Engineer: What is the target, and where does the binder sit?

Analyst: It is a lipoyl-binding domain-containing protein from Sphingomonadaceae. The binder, a nanobody, covers an acidic patch made mostly of loops. All structures and outcomes here are a model's predictions, plausible but never measured.

Engineer: The target sequence is: MSSTEIRVPDGIADEETEIVVANWLVDEGDHVDADDVVCELMVTKVTFEVPAPASGVLQQRASVEDIVAVGDLLGVIVAE

The starting nanobody, numbered sequentially and not by an antibody scheme, is: QVQLVESGGGSVQAGGSLRLSCAASGSITFTGIAAWFRQAPGKGREGVAVIGKRPFYRDAVKGRFTISQDNAKNTLYLQMNSLKPEDTAMYYCAAVDPDSDRPLSWNEDKYDYWGQGTQVTVSS

Computed backbone of the complex, before any changes:
Amino acid sequence: MSSTEIRVPDGIADEETEIVVANWLVDEGDHVDADDVVCELMVTKVTFEVPAPASGVLQQRASVEDIVAVGDLLGVIVAE
Amino acid sequence: QVQLVESGGGSVQAGGSLRLSCAASGSITFTGIAAWFRQAPGKGREGVAVIGKRPFYRDAVKGRFTISQDNAKNTLYLQMNSLKPEDTAMYYCAAVDPDSDRPLSWNEDKYDYWGQGTQVTVSS
Repeated sequence: MSSTEIRVPDGIADEETEIVVANWLVDEGDHVDADDVVCELMVTKVTFEVPAPASGVLQQRASVEDIVAVGDLLGVIVAE
Repeated sequence: QVQLVESGGGSVQAGGSLRLSCAASGSITFTGIAAWFRQAPGKGREGVAVIGKRPFYRDAVKGRFTISQDNAKNTLYLQMNSLKPEDTAMYYCAAVDPDSDRPLSWNEDKYDYWGQGTQVTVSS
């Protein structure tokens, strides 16, 4: 089984800026295709969309309202 | 057994200051993730300040409240300045099991231990 990590994208905020998981657009255990938007992050008052880096089954690791940093794990996609 | 006990609440006029303390006992320490939440009458409980590697604050209190900890005294603090009537609420400290690998969060469900609360009342 291969898996691909979904991490907070580089370049959306500096270290001092709060990043909050605003929404998951795909439910736990559902299939995603590569480039589908899987979650939204709130940086100050701007929403950033996080695309799936691969196709597979989504495992959510961060929850809505979690505070995250650049490079933190948001979820995992497990190849089918 | 683990206990969190808040103190320092009271009544003040708008513009005043209060410092809340939360003493931890048992196996808990404030070396991990900790937070202050508040609940106004008729409202849900909301996070106001959280601290892990560094602190974060809700917009409504940013610049007025400061969360800090003193590991030697095993105590969490909330310094509240420039208080407003809208800050009137029961204030709770919360902490996570220091052995957990849990993210910092505004979600109250992510916290393992809670105090009984201390009342803050701000009159206009």

What touches what?

Analyst: The binder's CDR2 loop meets target E16, E18 and I67, while its CDR3 runs along target E65 to I67 and reaches S63 and E18. Every swap is in the binder, and each mutant is compared with the working design, the best so far.

Engineer: What do R54->K in CDR2 and S105->G in CDR3 do?

Analyst: Predicted affinity falls sharply, and the model finds no reliable placement. R54 hydrogen-bonded to the target's E16 backbone, and S105 to its E65 backbone and D66. Glycine lacks serine's hydroxyl, but either swap could be responsible.

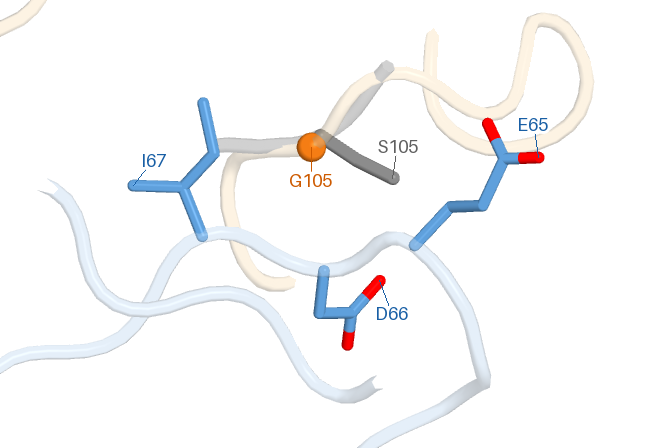
S105->G beside target E65, D66 and I67, with the old side chain gray, the new orange and target residues blue. These views use one predicted model apiece and draw its polar contacts as dashes; some don't hold up in repeat predictions, and the text doesn't count them.

Engineer: And P103->M with S105->L, both in CDR3?

Analyst: They are expected to hurt badly, leaving the pose uncertain. Both original residues lay against target D66, and leucine may be too bulky and greasy for serine's polar spot.

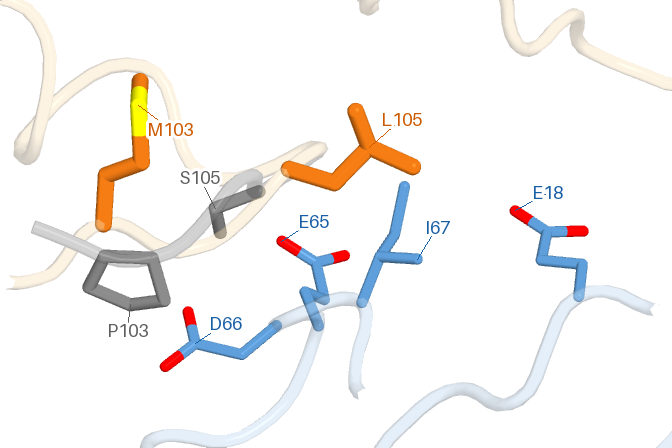
P103->M and S105->L, overlaid on the earlier pose, near target E65 and D66.

Engineer: What about P103->F with N107->K, also in CDR3?

Analyst: The modelled interface deteriorates. Phenylalanine reaches beyond target D66 to A62, V68 and D72, and lysine rests against E65, which asparagine only grazed. Binder K110 loses its salt bridge to D66, though the cause of the decline is unclear.

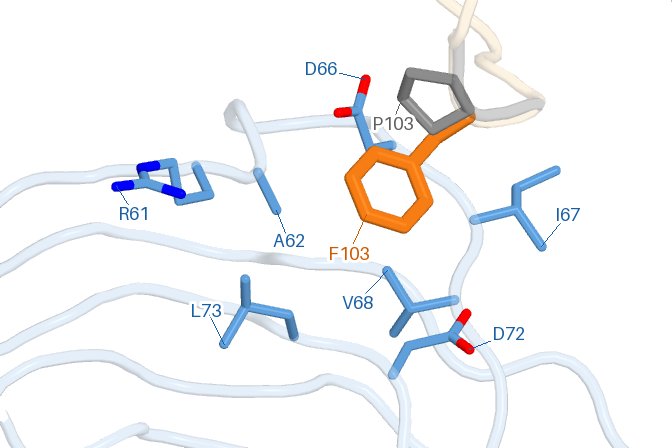
P103->F among target A62, D66, V68 and D72.

Engineer: P103->Y alone?

Analyst: Predicted affinity rises, making this the working design. Tyrosine covers the same target residues as phenylalanine and adds a hydrogen bond to the L73 backbone. That apparently outweighs losing the K110 salt bridge.

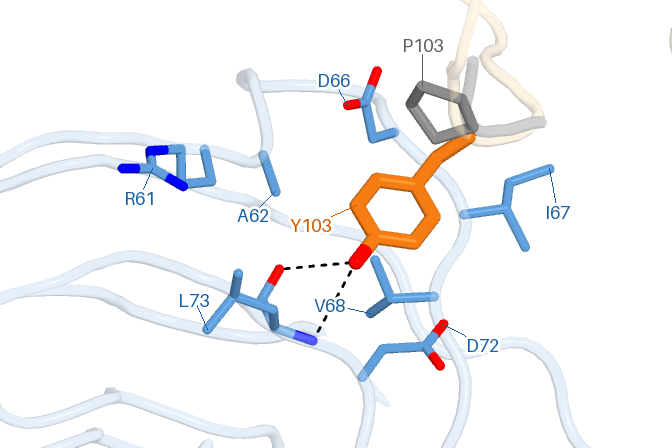
P103->Y near target A62, V68, D72 and L73.

Engineer: Y103->H with S105->L?

Analyst: The pair is predicted to be very harmful, with no dependable pose. Histidine has less reach than tyrosine, and leucine again removes the hydroxyl beside target D66.

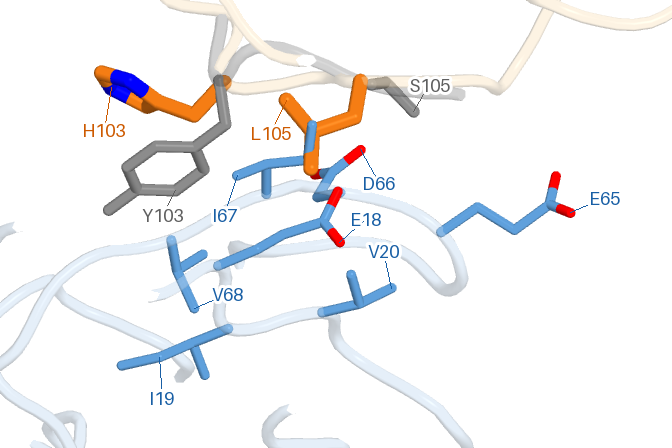
Y103->H and S105->L, overlaid on the earlier pose, near target E65 to V68.

Engineer: Y103->P with its neighbor L104->P?

Analyst: Predicted affinity holds steady, so the working design stays. Position 103 again touches only target D66, while P104 keeps leucine's backbone hydrogen bond and side-chain contact with target I67. Perhaps proline stiffens the loop enough to offset losing tyrosine.

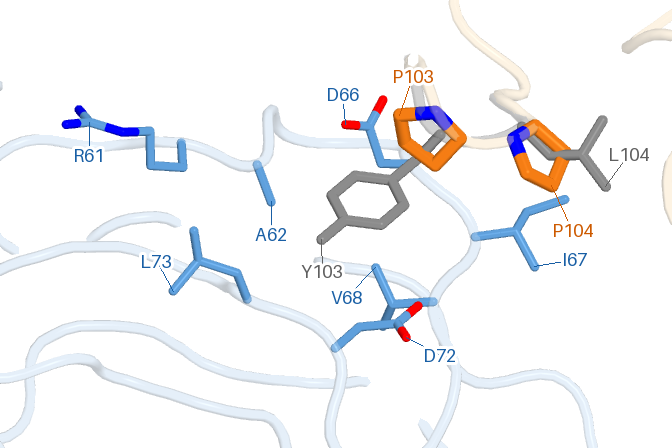
Y103->P and L104->P near target D66, I67 and V68.

Engineer: V50->S in CDR2, with Y103->F?

Analyst: That is expected to reduce affinity. Phenylalanine keeps the ring's contacts but drops the bond to target L73. Serine, like valine, only brushes target I67, though a polar group may suit that nonpolar neighbor less.

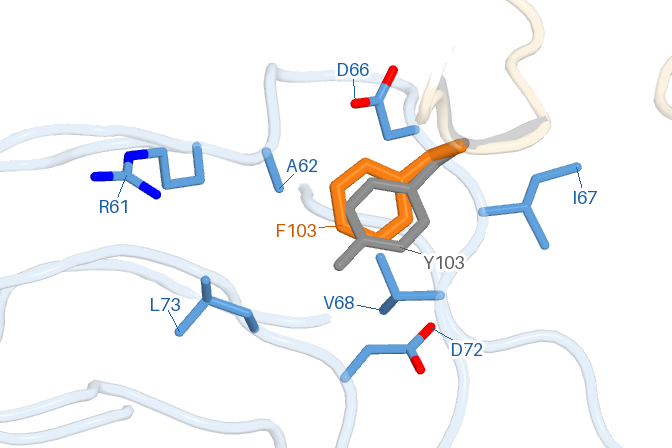
Y103->F near target V68, D72 and L73.

Engineer: And Y103->F with L104->A?

Analyst: These are predicted to be harmless, but no gain, so neither is kept. The bond to target L73 goes, and alanine retains only the backbone bond to I67. Neither lost contact looks essential, which casts suspicion on V50->S in the previous mutant.

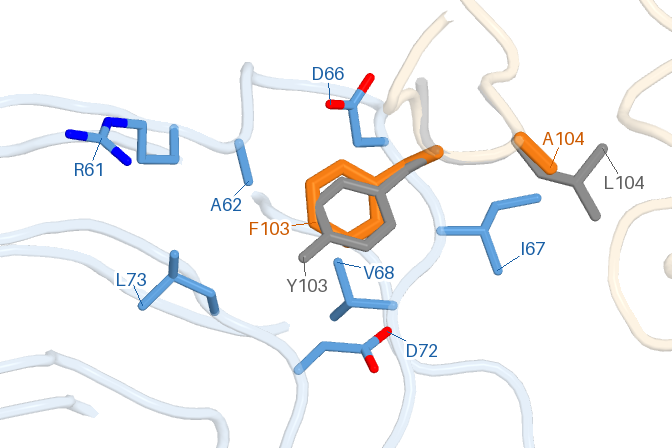
Y103->F and L104->A near target I67, V68 and L73.

Engineer: R54->N with R58->A, both in CDR2?

Analyst: The modelled interface improves, and both join the working design. Arginine 54 had been bonding to the backbones of target E15 and E16, while asparagine keeps only E15. Position 58 makes no lasting contact either way, so the contacts don't explain the gain.

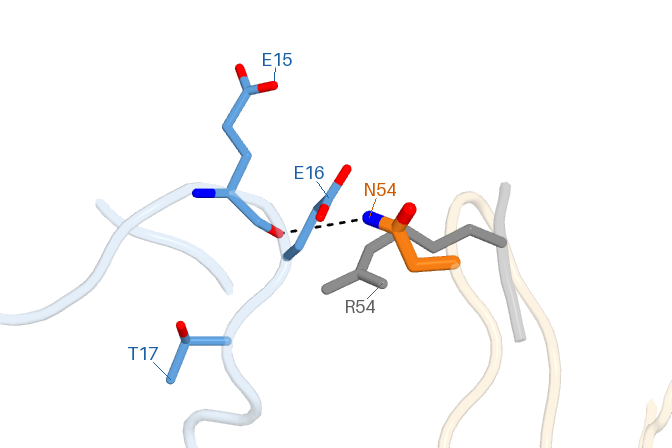
R54->N beside target E15, E16 and T17.

Engineer: S105->H by itself?

Analyst: Predicted affinity drops steeply, and the binder has no trustworthy placement. This isolates position 105: a small hydroxyl probably fits against target E65 and D66 where a ring, even a polar one, cannot.

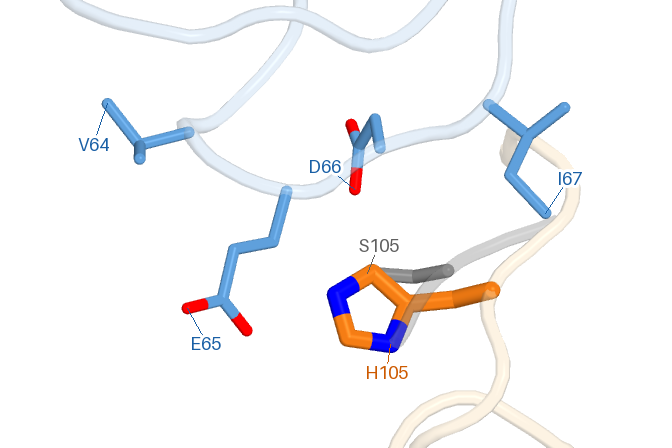
S105->H beside target V64 to I67.

Engineer: Y103->K with W106->R in CDR3?

Analyst: They are expected to hurt severely, with no settled pose. W106 hydrogen-bonded to target E18 and the E65 backbone while lying against I67. Positive charge apparently cannot replace these two rings, even on an acidic surface.

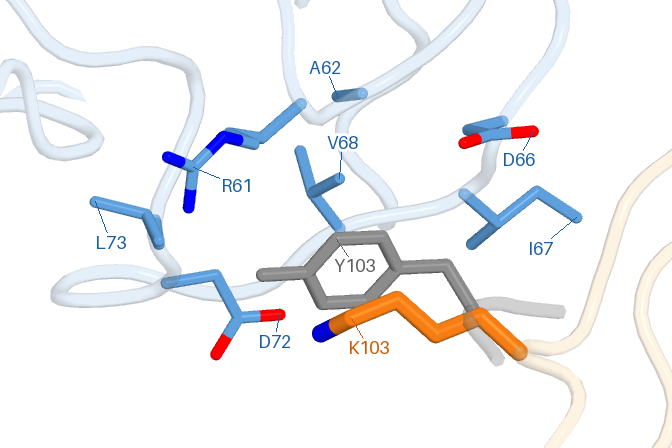
Y103->K near target A62, D66, V68 and D72.

Engineer: K53->Y in CDR2, with Y103->Q?

Analyst: The modelled interface deteriorates greatly. Glutamine touches target D66 and bonds to the I67 backbone, but gives up A62, V68, D72 and L73. Regaining K110's salt bridge does not rescue it. Neither residue at 53 makes steady contact, though losing a positive charge could matter.

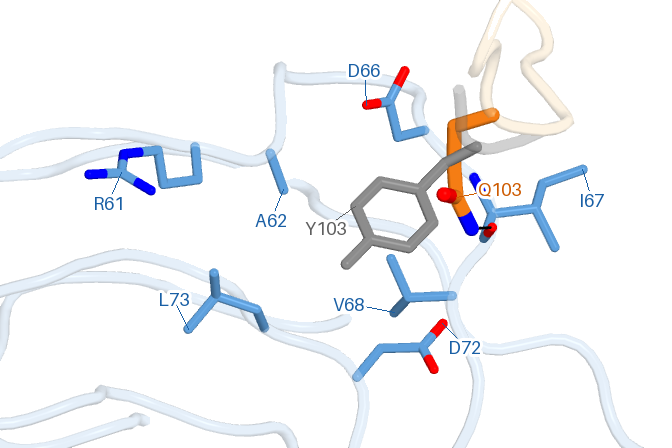
Y103->Q near target D66, I67 and V68.

Engineer: S105->G with W106->Y?

Analyst: A large loss of affinity is predicted, and the pose becomes unreliable. Serine's hydroxyl is gone, and tyrosine may not span target E18 and I67 as tryptophan does. Their effects cannot be separated.

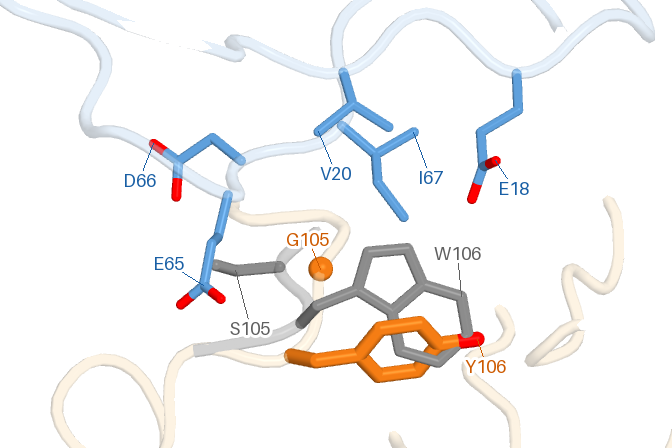
S105->G and W106->Y, overlaid on the earlier pose, near target E18, D66 and I67.

Engineer: L104->G with S105->G?

Analyst: This is predicted to be very harmful, with no convincing placement. Adjacent glycines remove side chains that met target I67 and D66, and probably loosen the backbone that pairs with I67.

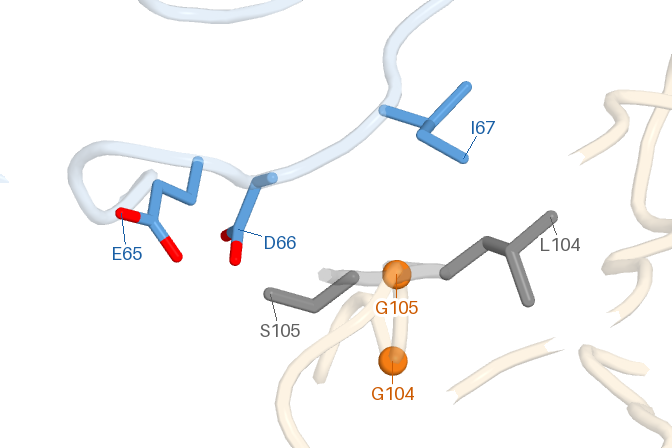
L104->G and S105->G beside target E65, D66 and I67.

Engineer: K110->Y in CDR3?

Analyst: Predicted affinity falls a long way. Tyrosine keeps the hydrogen bond to target S63 and even nestles against it, so the contacts don't explain this. Lysine's charge may matter near D66 even without a salt bridge.

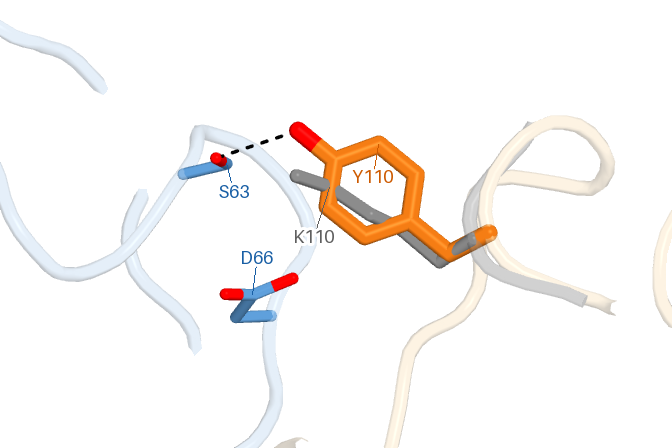
K110->Y near target S63 and D66.

Engineer: N54->Y with L104->P?

Analyst: Together they are expected to enhance affinity, and both enter the working design. Tyrosine hydrogen-bonds to target E15 and lies across E15 and E16, where asparagine made only a backbone bond. Proline preserves both interactions with I67. Binder V50 now settles against I67, and F56 against E16. Added surface and a stiffer loop could each contribute.

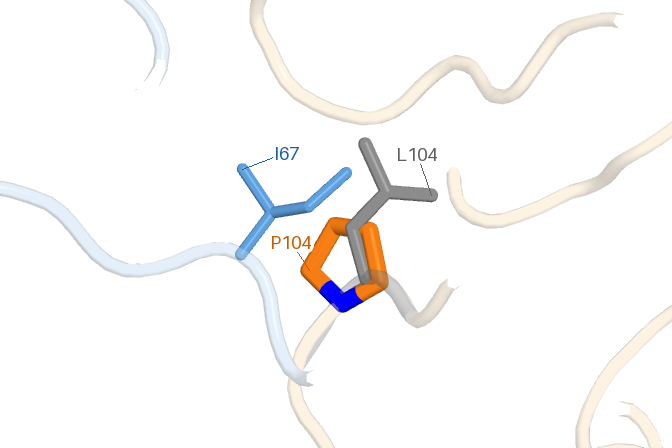
L104->P beside target I67.

Engineer: V50->I with P104->D?

Analyst: The modelled interface deteriorates. Isoleucine only skims target I67, and binder F56 loses touch with E16 and T17. Aspartate keeps proline's contacts, but its charge may be unwelcome beside nonpolar I67 on an acidic target.

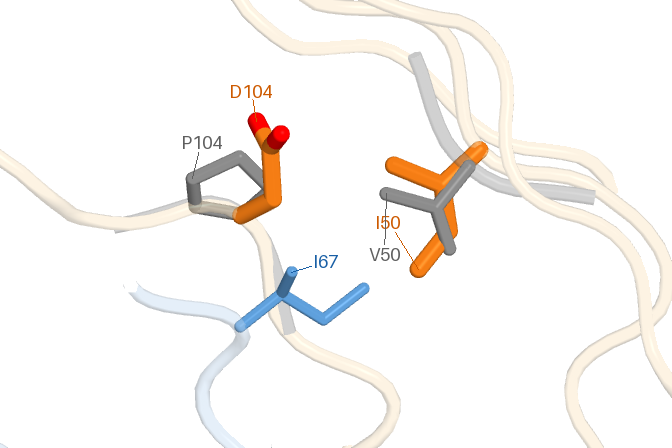
V50->I and P104->D around target I67.

Engineer: Which design comes out best?

Analyst: The one with Y54, A58, Y103 and P104. Its predicted interface is confident, far better than the start's, and includes a salt bridge from binder K53 to target E15. Its sequence is: QVQLVESGGGSVQAGGSLRLSCAASGSITFTGIAAWFRQAPGKGREGVAVIGKYPFYADAVKGRFTISQDNAKNTLYLQMNSLKPEDTAMYYCAAVDPDSDRYPSWNEDKYDYWGQGTQVTVSS

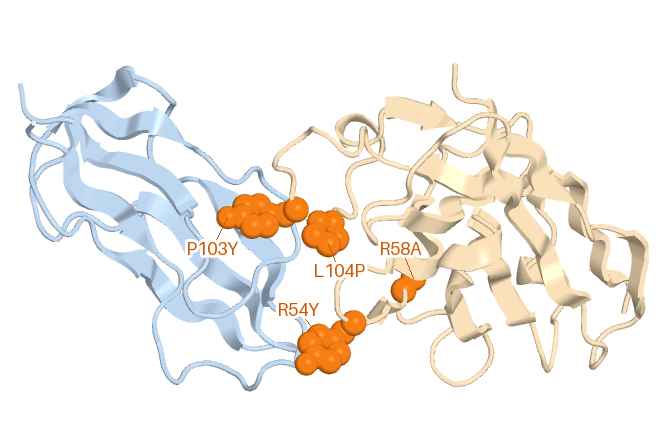
The whole final complex, with the target pale blue, the binder pale orange and changed side chains as orange spheres.

Engineer: So what does this target want from a binder?

Analyst: The predictions favor a CDR3 whose backbone pairs with target E65 and I67, with a small serine at 105 bonding to D66 and tryptophan at 106 spanning E18 and I67. They favor tyrosine at 103 reaching toward V68 and L73, a nonpolar residue such as proline at 104, and lysine at 110. In CDR2, the best design has V50 and F56 against target I67, with K53 and Y54 at E15.

Above all, they argue against replacing S105, since every mutant that does so loses a reliable pose. Replacing K110 with tyrosine also fares badly, as do the pairs that replace W106 or put histidine, lysine or glutamine at 103. Acidic as this site is, fit seems to count for more than added positive charge.